# Substitutions in a minibinder directed at a DUF2164 domain-containing protein

The target was a DUF2164 domain-containing protein from Campylobacteraceae.

Target sequence: MKELEVYITSRSLSRSYKITVEDDFAQILKEELQGIVDHNNNLDAKDLLGAFVKKSYEKYLQTKGINEILLEIEEIK

Starting binder sequence: SEEKKARLENLLARLEAFEAYVKLNEGYVNVSKQILAQADPGSDLANFAKMAISSDEAFIAYIKPVIALIKKQIERLLREIDAELNQ

The predicted pose of the binder on its target:
Amino acid sequence: MKELEVYITSRSLSRSYKITVEDDFAQILKEELQGIVDHNNNLDAKDLLGAFVKKSYEKYLQTKGINEILLEIEEIK
Amino acid sequence: SEEKKARLENLLARLEAFEAYVKLNEGYVNVSKQILAQADPGSDLANFAKMAISSDEAFIAYIKPVIALIKKQIERLLREIDAELNQ
Repeated sequence: MKELEVYITSRSLSRSYKITVEDDFAQILKEELQGIVDHNNNLDAKDLLGAFVKKSYEKYLQTKGINEILLEIEEIK
Repeated sequence: SEEKKARLENLLARLEAFEAYVKLNEGYVNVSKQILAQADPGSDLANFAKMAISSDEAFIAYIKPVIALIKKQIERLLREIDAELNQ
């Protein structure tokens, strides 16, 4: 388990949040956060919204793959 | 047969991918829950964290029955292949 410290700015106030995750997931999070934080290593509402929209689009793409599998299973029946 | 063996390999690969998607989204839920626990109640961040948790949990619940169906098809296909080898 590893602890990551994340700085999130809300209404012009920056605050740190501590997140404890598995070691291999911590590395993934660290790299993703480095791609979206500002020059002060902070996240704000725009960054959070952008990350949420990106995740939603990725889920949409995954749903399309699921539908293809469901069609293949029904054709076997 | 070679056709059934190829189909089995495809299903196994899809199963692995979907199990990885579930595991990844379970990780996101865990992170969002930790942020929610530290955020001020009723804040924009708390509301964002709640929304993220709800979205990720719904997606996980959607995928898990699909995983179960893929596992069933793999089991059926393995039985068919085994029956062919015992002819």

All structures and binding effects described here were predicted, and none was measured.

1. The first round changed binder Val31 to Tyr and Gln38 to Phe, which was predicted to destabilize the complex. Both lay in the first helix. Tyr31 kept target Ile19 and reached Leu29, while Phe38 stayed against target Tyr17 but lost hydrogen bonds to Arg15 and the Lys18 backbone. Two added rings may have fitted this surface poorly, though neither was tested alone. The starting design remained the current lead.

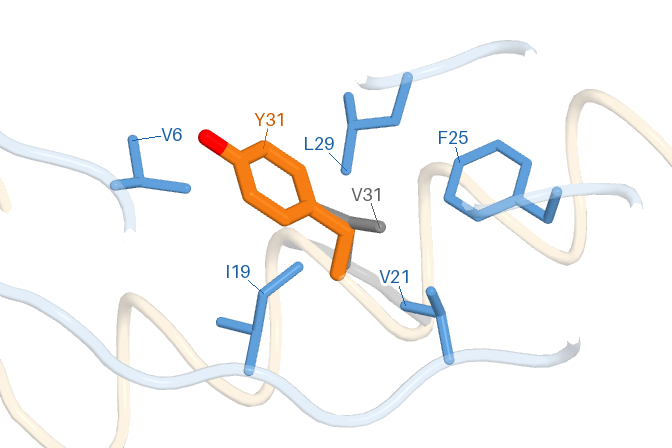
Val31 to Tyr near target Ile19, Phe25 and Leu29, with the old side chain gray, the new one orange and target residues blue. The close-ups each come from a single predicted structure, whose polar contacts are dashed; only those that persist from model to model count as bonds in the text.

2. Changing Ile35 to Gly and Met51 to Leu left predicted affinity about the same. Without a side chain, position 35 only grazed target Ile19, whereas Leu51, in the second helix, preserved the hydrophobic contact with target Phe52. The contacts did not explain why the loss at position 35 was tolerated. Neither substitution was kept.

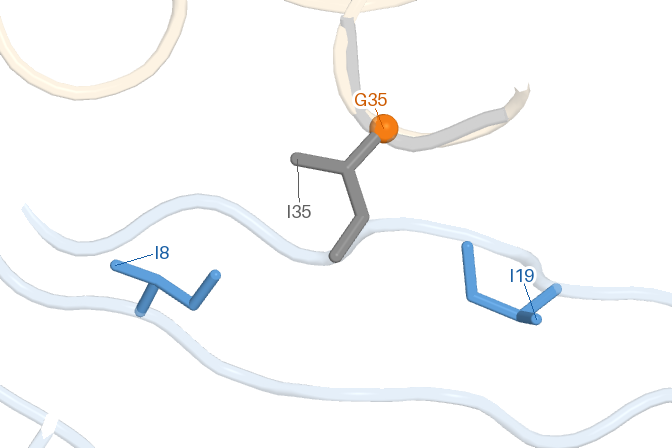
Ile35 to Gly beside target Ile8 and Ile19.

3. With Phe48 to Leu and Tyr62 to Phe, both in the second helix, the design outperformed the current lead in silico and replaced it. Binder Leu48 retained target Leu48 and Phe52 and added Leu49, suggesting that a branched side chain suited this hydrophobic patch. Phe62 met target Thr63 and Ile66 as tyrosine had, without a hydroxyl to accommodate. Elsewhere, binder Tyr21 gained a hydrogen bond to target Gln62. Either substitution could have supplied the benefit.

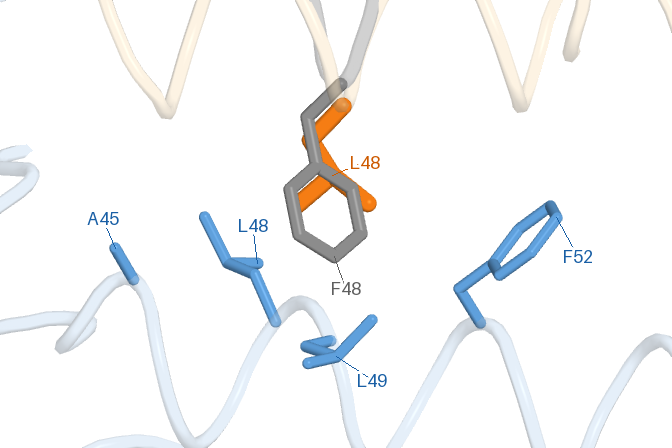
Binder Phe48 to Leu among target Ala45, Leu48, Leu49 and Phe52.

4. Met51 to Trp with Ser55 to Asp was computed to be neutral and was not retained. The larger Trp51 still reached only target Phe52. Asp55 converted a hydrogen bond with target Lys59 into a salt bridge, whose attraction may have been offset by the cost of stripping water from the charges.

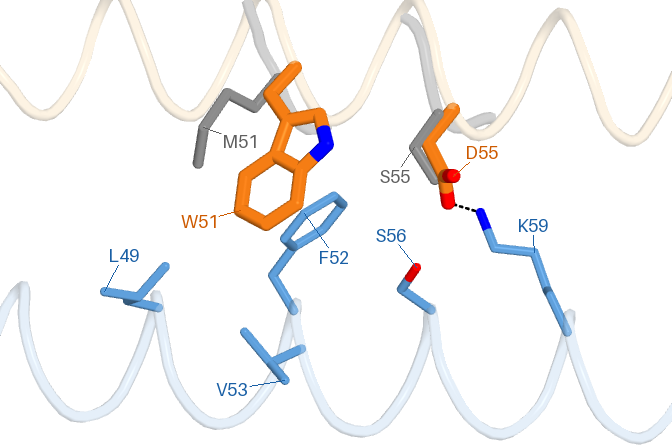
Ser55 to Asp and Met51 to Trp near target Phe52, Ser56 and Lys59.

5. This round combined Tyr21 to Gln, Gln38 to Met, Ala52 to Gly and Phe62 to Met, with little change in predicted affinity. Gln21 preserved the hydrogen bond to target Gln62. Met38 lost the bond to target Lys18, but its backbone bonded to target Arg15. Gly52 hardly reached target Phe52, and Met62 kept target Thr63 without Ile66. The surviving contacts apparently sufficed, and the current lead was unchanged.

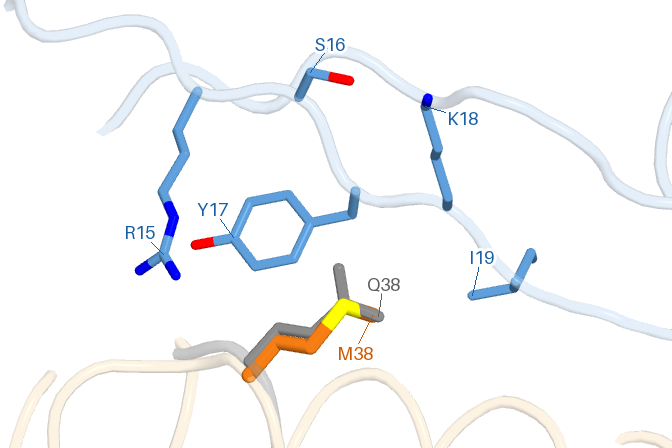
Gln38 to Met along the target stretch from Arg15 to Ile19.

6. Gln38 to Glu and Phe62 to Pro were predicted to destabilize the complex severely and were discarded. Glu38 made the same contacts as the tolerated methionine, but Pro62 lost both target Thr63 and Ile66. Binder Ser55 also lost its hydrogen bond to target Lys59. Proline, which interrupts helical hydrogen bonding, was the likelier cause, although the new charge could have contributed.

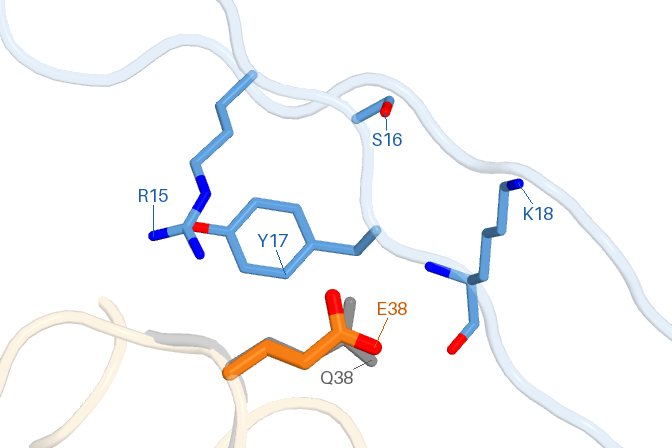
Gln38 to Glu beside target Arg15, Ser16, Tyr17 and Lys18.

7. A design carrying Tyr28 to Arg and Gln38 to Thr roughly matched the current lead in silico and was set aside. Tyr28 had touched target Phe25 and hydrogen-bonded to Glu32 and Lys55; arginine gave up these interactions and placed positive charge near target Lys55 and Lys59. Thr38 kept only target Tyr17. A new hydrogen bond from binder Asn30 to the target Thr20 backbone may have compensated in part.

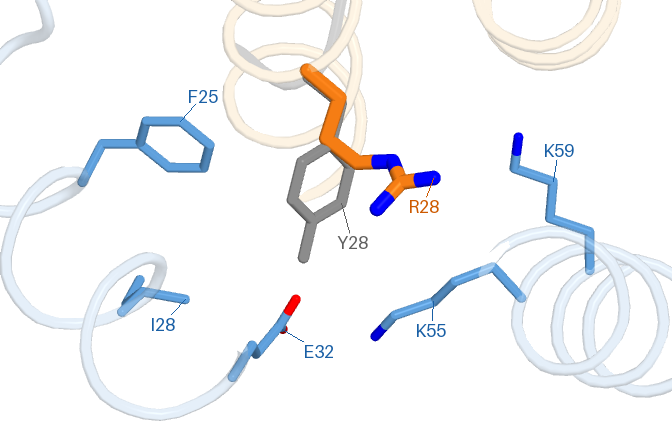
Tyr28 to Arg near target Phe25, Glu32, Lys55 and Lys59.

8. Val66 to Ala and Ile70 to Val increased predicted affinity, and both were carried forward. Ala66 kept target Leu70 but released Ile66, while position 70 remained at the edge of target Ile73. Shorter side chains on the second helix may have let neighbors settle closer, since binder Leu11, Tyr21 and Phe62 newly reached target Ile73, Ile66 and Asn67, respectively. Binder Tyr21 did lose its hydrogen bond to target Gln62.

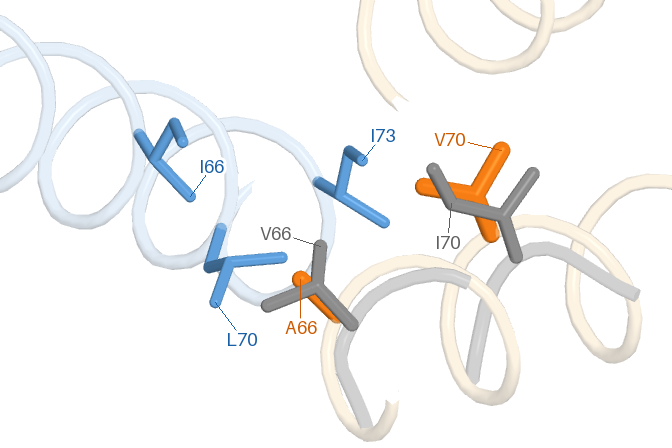
Val66 to Ala and Ile70 to Val facing target Ile66, Leu70 and Ile73.

9. The pairing of Phe62 to Asp with Arg76 to Ala was computed to be unfavorable and was dropped. Phenylalanine had covered target Thr63, Ile66 and Asn67, whereas aspartate merely brushed Thr63. Ala76 removed a positive charge close to target Lys77, but any relief was probably outweighed by placing a short, charged residue opposite a partly hydrophobic surface.

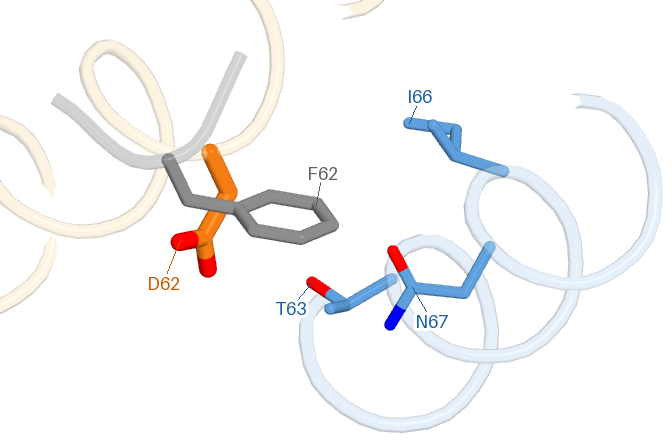
Phe62 to Asp opposite target Thr63, Ile66 and Asn67.

10. After Ile35 to Val, Leu48 to Glu, Phe62 to Asn and Val70 to Met, predicted affinity decreased sharply. Val35 scarcely reached target Tyr17 and Ile19, Glu48 largely withdrew from target Leu48, Leu49 and Phe52, and Asn62 only skimmed target Ile66. Met70 gained target Ile69, which apparently could not offset three depleted patches, two now facing polar side chains. The current lead stood.

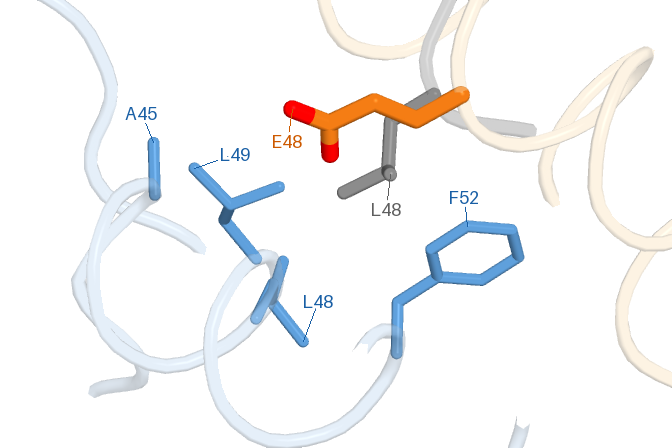
Binder Leu48 to Glu among target Ala45, Leu48, Leu49 and Phe52.

11. Ala17 to Glu and Val31 to Ala, both in the first helix, were predicted to stabilize the complex and entered the current lead. Position 17 had no persistent target contact before or after. Ala31 only grazed target Ile19, Phe25 and Leu29, against which valine had rested. The contacts did not account for the gain; alanine's greater helix propensity was one possible contributor.

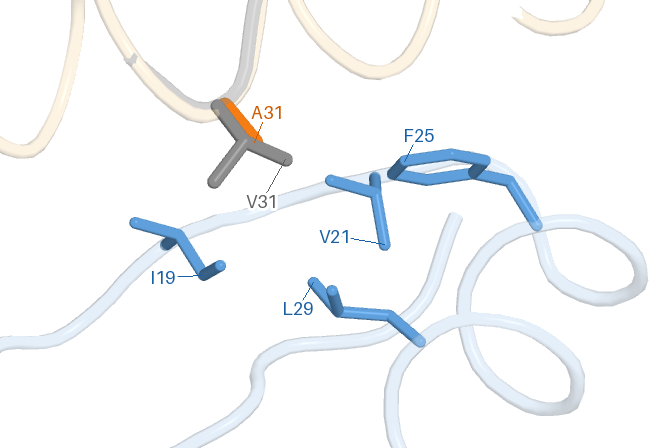
Val31 to Ala near target Ile19, Val21, Phe25 and Leu29.

12. Gly27 to Leu and Ala37 to Glu made no appreciable computed difference and were not adopted. Leu27 reached target Glu22 and Phe25, and binder Lys23 formed a salt bridge with that glutamate, while position 37 stayed off the interface. These gains may have been cancelled as binder Tyr21, Leu24 and Tyr28 lost packing against target Gln62, Ile28 and Glu32, respectively.

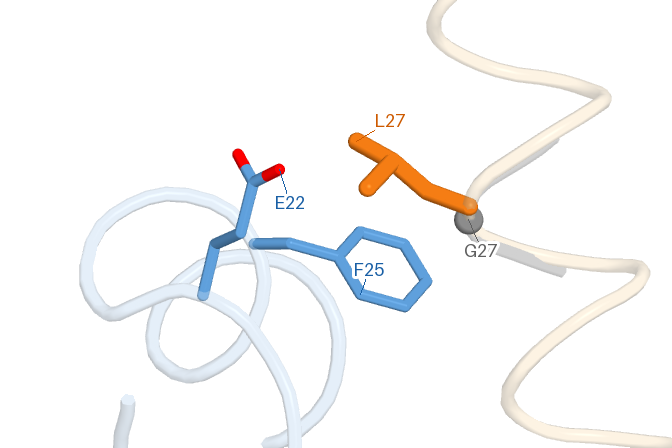
Gly27 to Leu beside target Glu22 and Phe25.

13. Together, Asn10 to His, Phe18 to Trp, Ala52 to Lys and Asp82 to Glu were computed to be favorable, and all were kept. His10 made a new contact with target Ile69, and Trp18 presented a broader ring to target Ile66 and Ile69. Lys52 stayed against target Phe52, while position 82 remained unengaged. Fuller burial of the isoleucines was a plausible explanation, but no substitution was isolated.

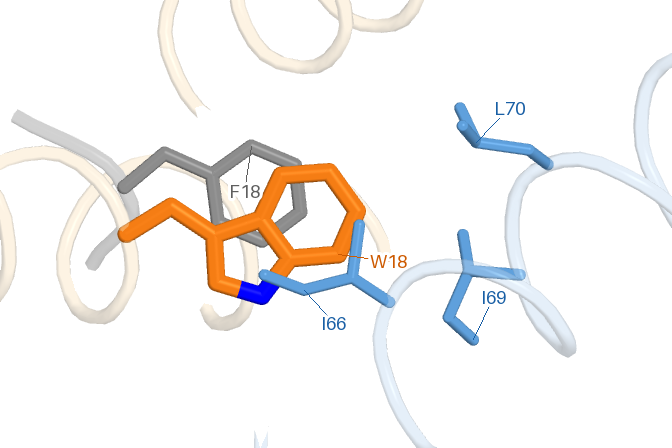
Phe18 to Trp facing target Ile66, Ile69 and Leu70.

14. The variant with Tyr21 to Glu, Phe59 to Tyr, Phe62 to Ala and Ile81 to Val greatly underperformed the current lead in silico and was rejected. Glu21 lost target Gln62, and Ala62 lost target Thr63, Ile66 and Asn67. Tyr59 preserved contact with target Lys59 and Gln62, and position 81 remained outside the interface, so removal of the two aromatic rings was the probable cause.

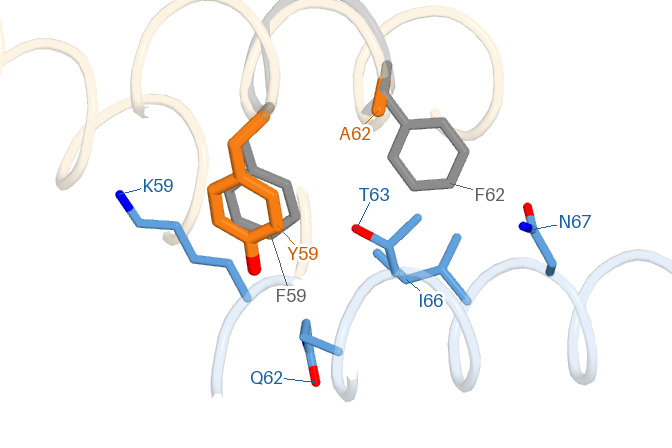
Phe59 to Tyr and Phe62 to Ala near target Lys59, Gln62, Thr63 and Ile66.

15. Leu11 to Trp and Lys52 to Trp left predicted affinity essentially level, and neither was retained. Trp11 reached target Ile73 and Ile76, where leucine had only brushed target Ile69, and Trp52 touched target Ala51 as well as Phe52. Binder Phe62 and Leu69, however, lost target Asn67 and Leu70, respectively, suggesting that the added bulk came at a cost to existing packing.

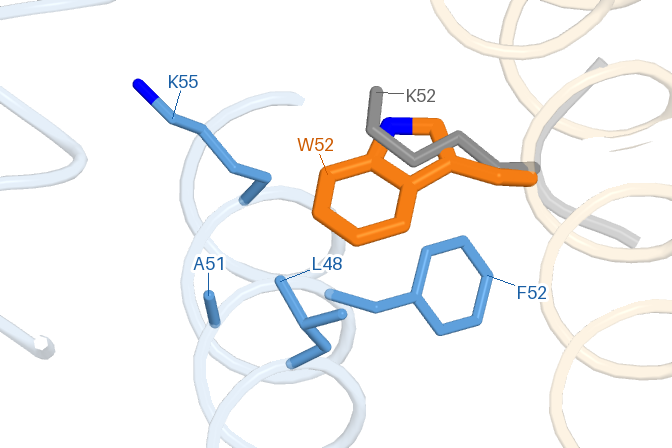
Lys52 to Trp beside target Leu48, Ala51, Phe52 and Lys55.

16. Trp18 to Tyr with Phe62 to Ala was computed to be strongly unfavorable, leaving the current lead in place. Tyr18 held target Ile66 but lost Ile69, and Ala62 again made no lasting contact. Binder Tyr21 regained target Ile66, apparently too little to compensate. The resemblance to round 14 implicated position 62, without excluding a cost at position 18.

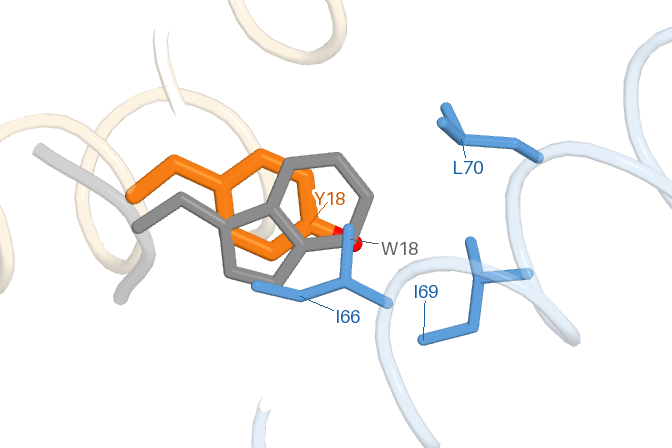
Trp18 to Tyr facing target Ile66, Ile69 and Leu70.

The best design was that of round 13, which also carried the substitutions of rounds 3, 8 and 11. It far outperformed the starting binder in silico, and its interface was predicted with confidence.

Final binder sequence: SEEKKARLEHLLARLEEWEAYVKLNEGYVNASKQILAQADPGSDLANLAKMKISSDEAFIAFIKPAIALVKKQIERLLREIEAELNQ

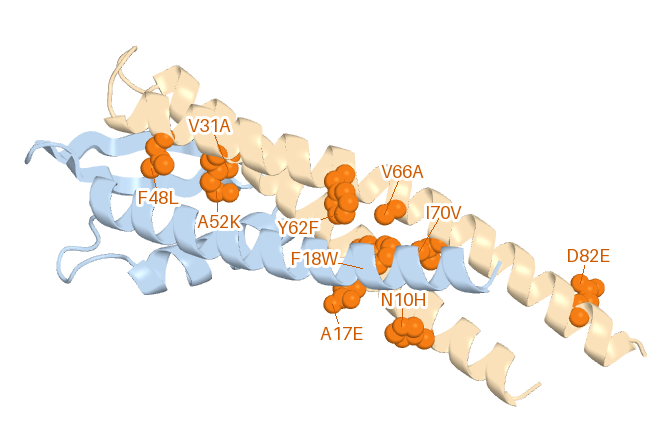
The final complex, with the target pale blue, the binder pale orange and side chains differing from the start as orange spheres.

Overall, the predictions favored large hydrophobic side chains against the target helix from Thr63 to Ile69, supplied by binder Phe62 and Trp18. Methionine was tolerated at binder position 62, but every design with Pro, Asp, Asn or Ala there underperformed, always alongside other substitutions. The favored designs also placed binder Leu48 against target Leu48, Leu49 and Phe52, with small residues at binder positions 31, 66 and 70.

Polar contacts included hydrogen bonds from binder Gln34 to the target Thr20 backbone and from binder Tyr28 to target Glu32 and Lys55, although Tyr28 proved replaceable. Salt bridges from binder Asp40 and Asp56 to target Arg15 and Lys59 were present but untested. Extra bulk at binder positions 11, 27 and 51, or tryptophan at 52, brought no net predicted benefit. The choices to avoid were proline or a short or polar residue at position 62 and, less certainly, negative charge at positions 21 and 48.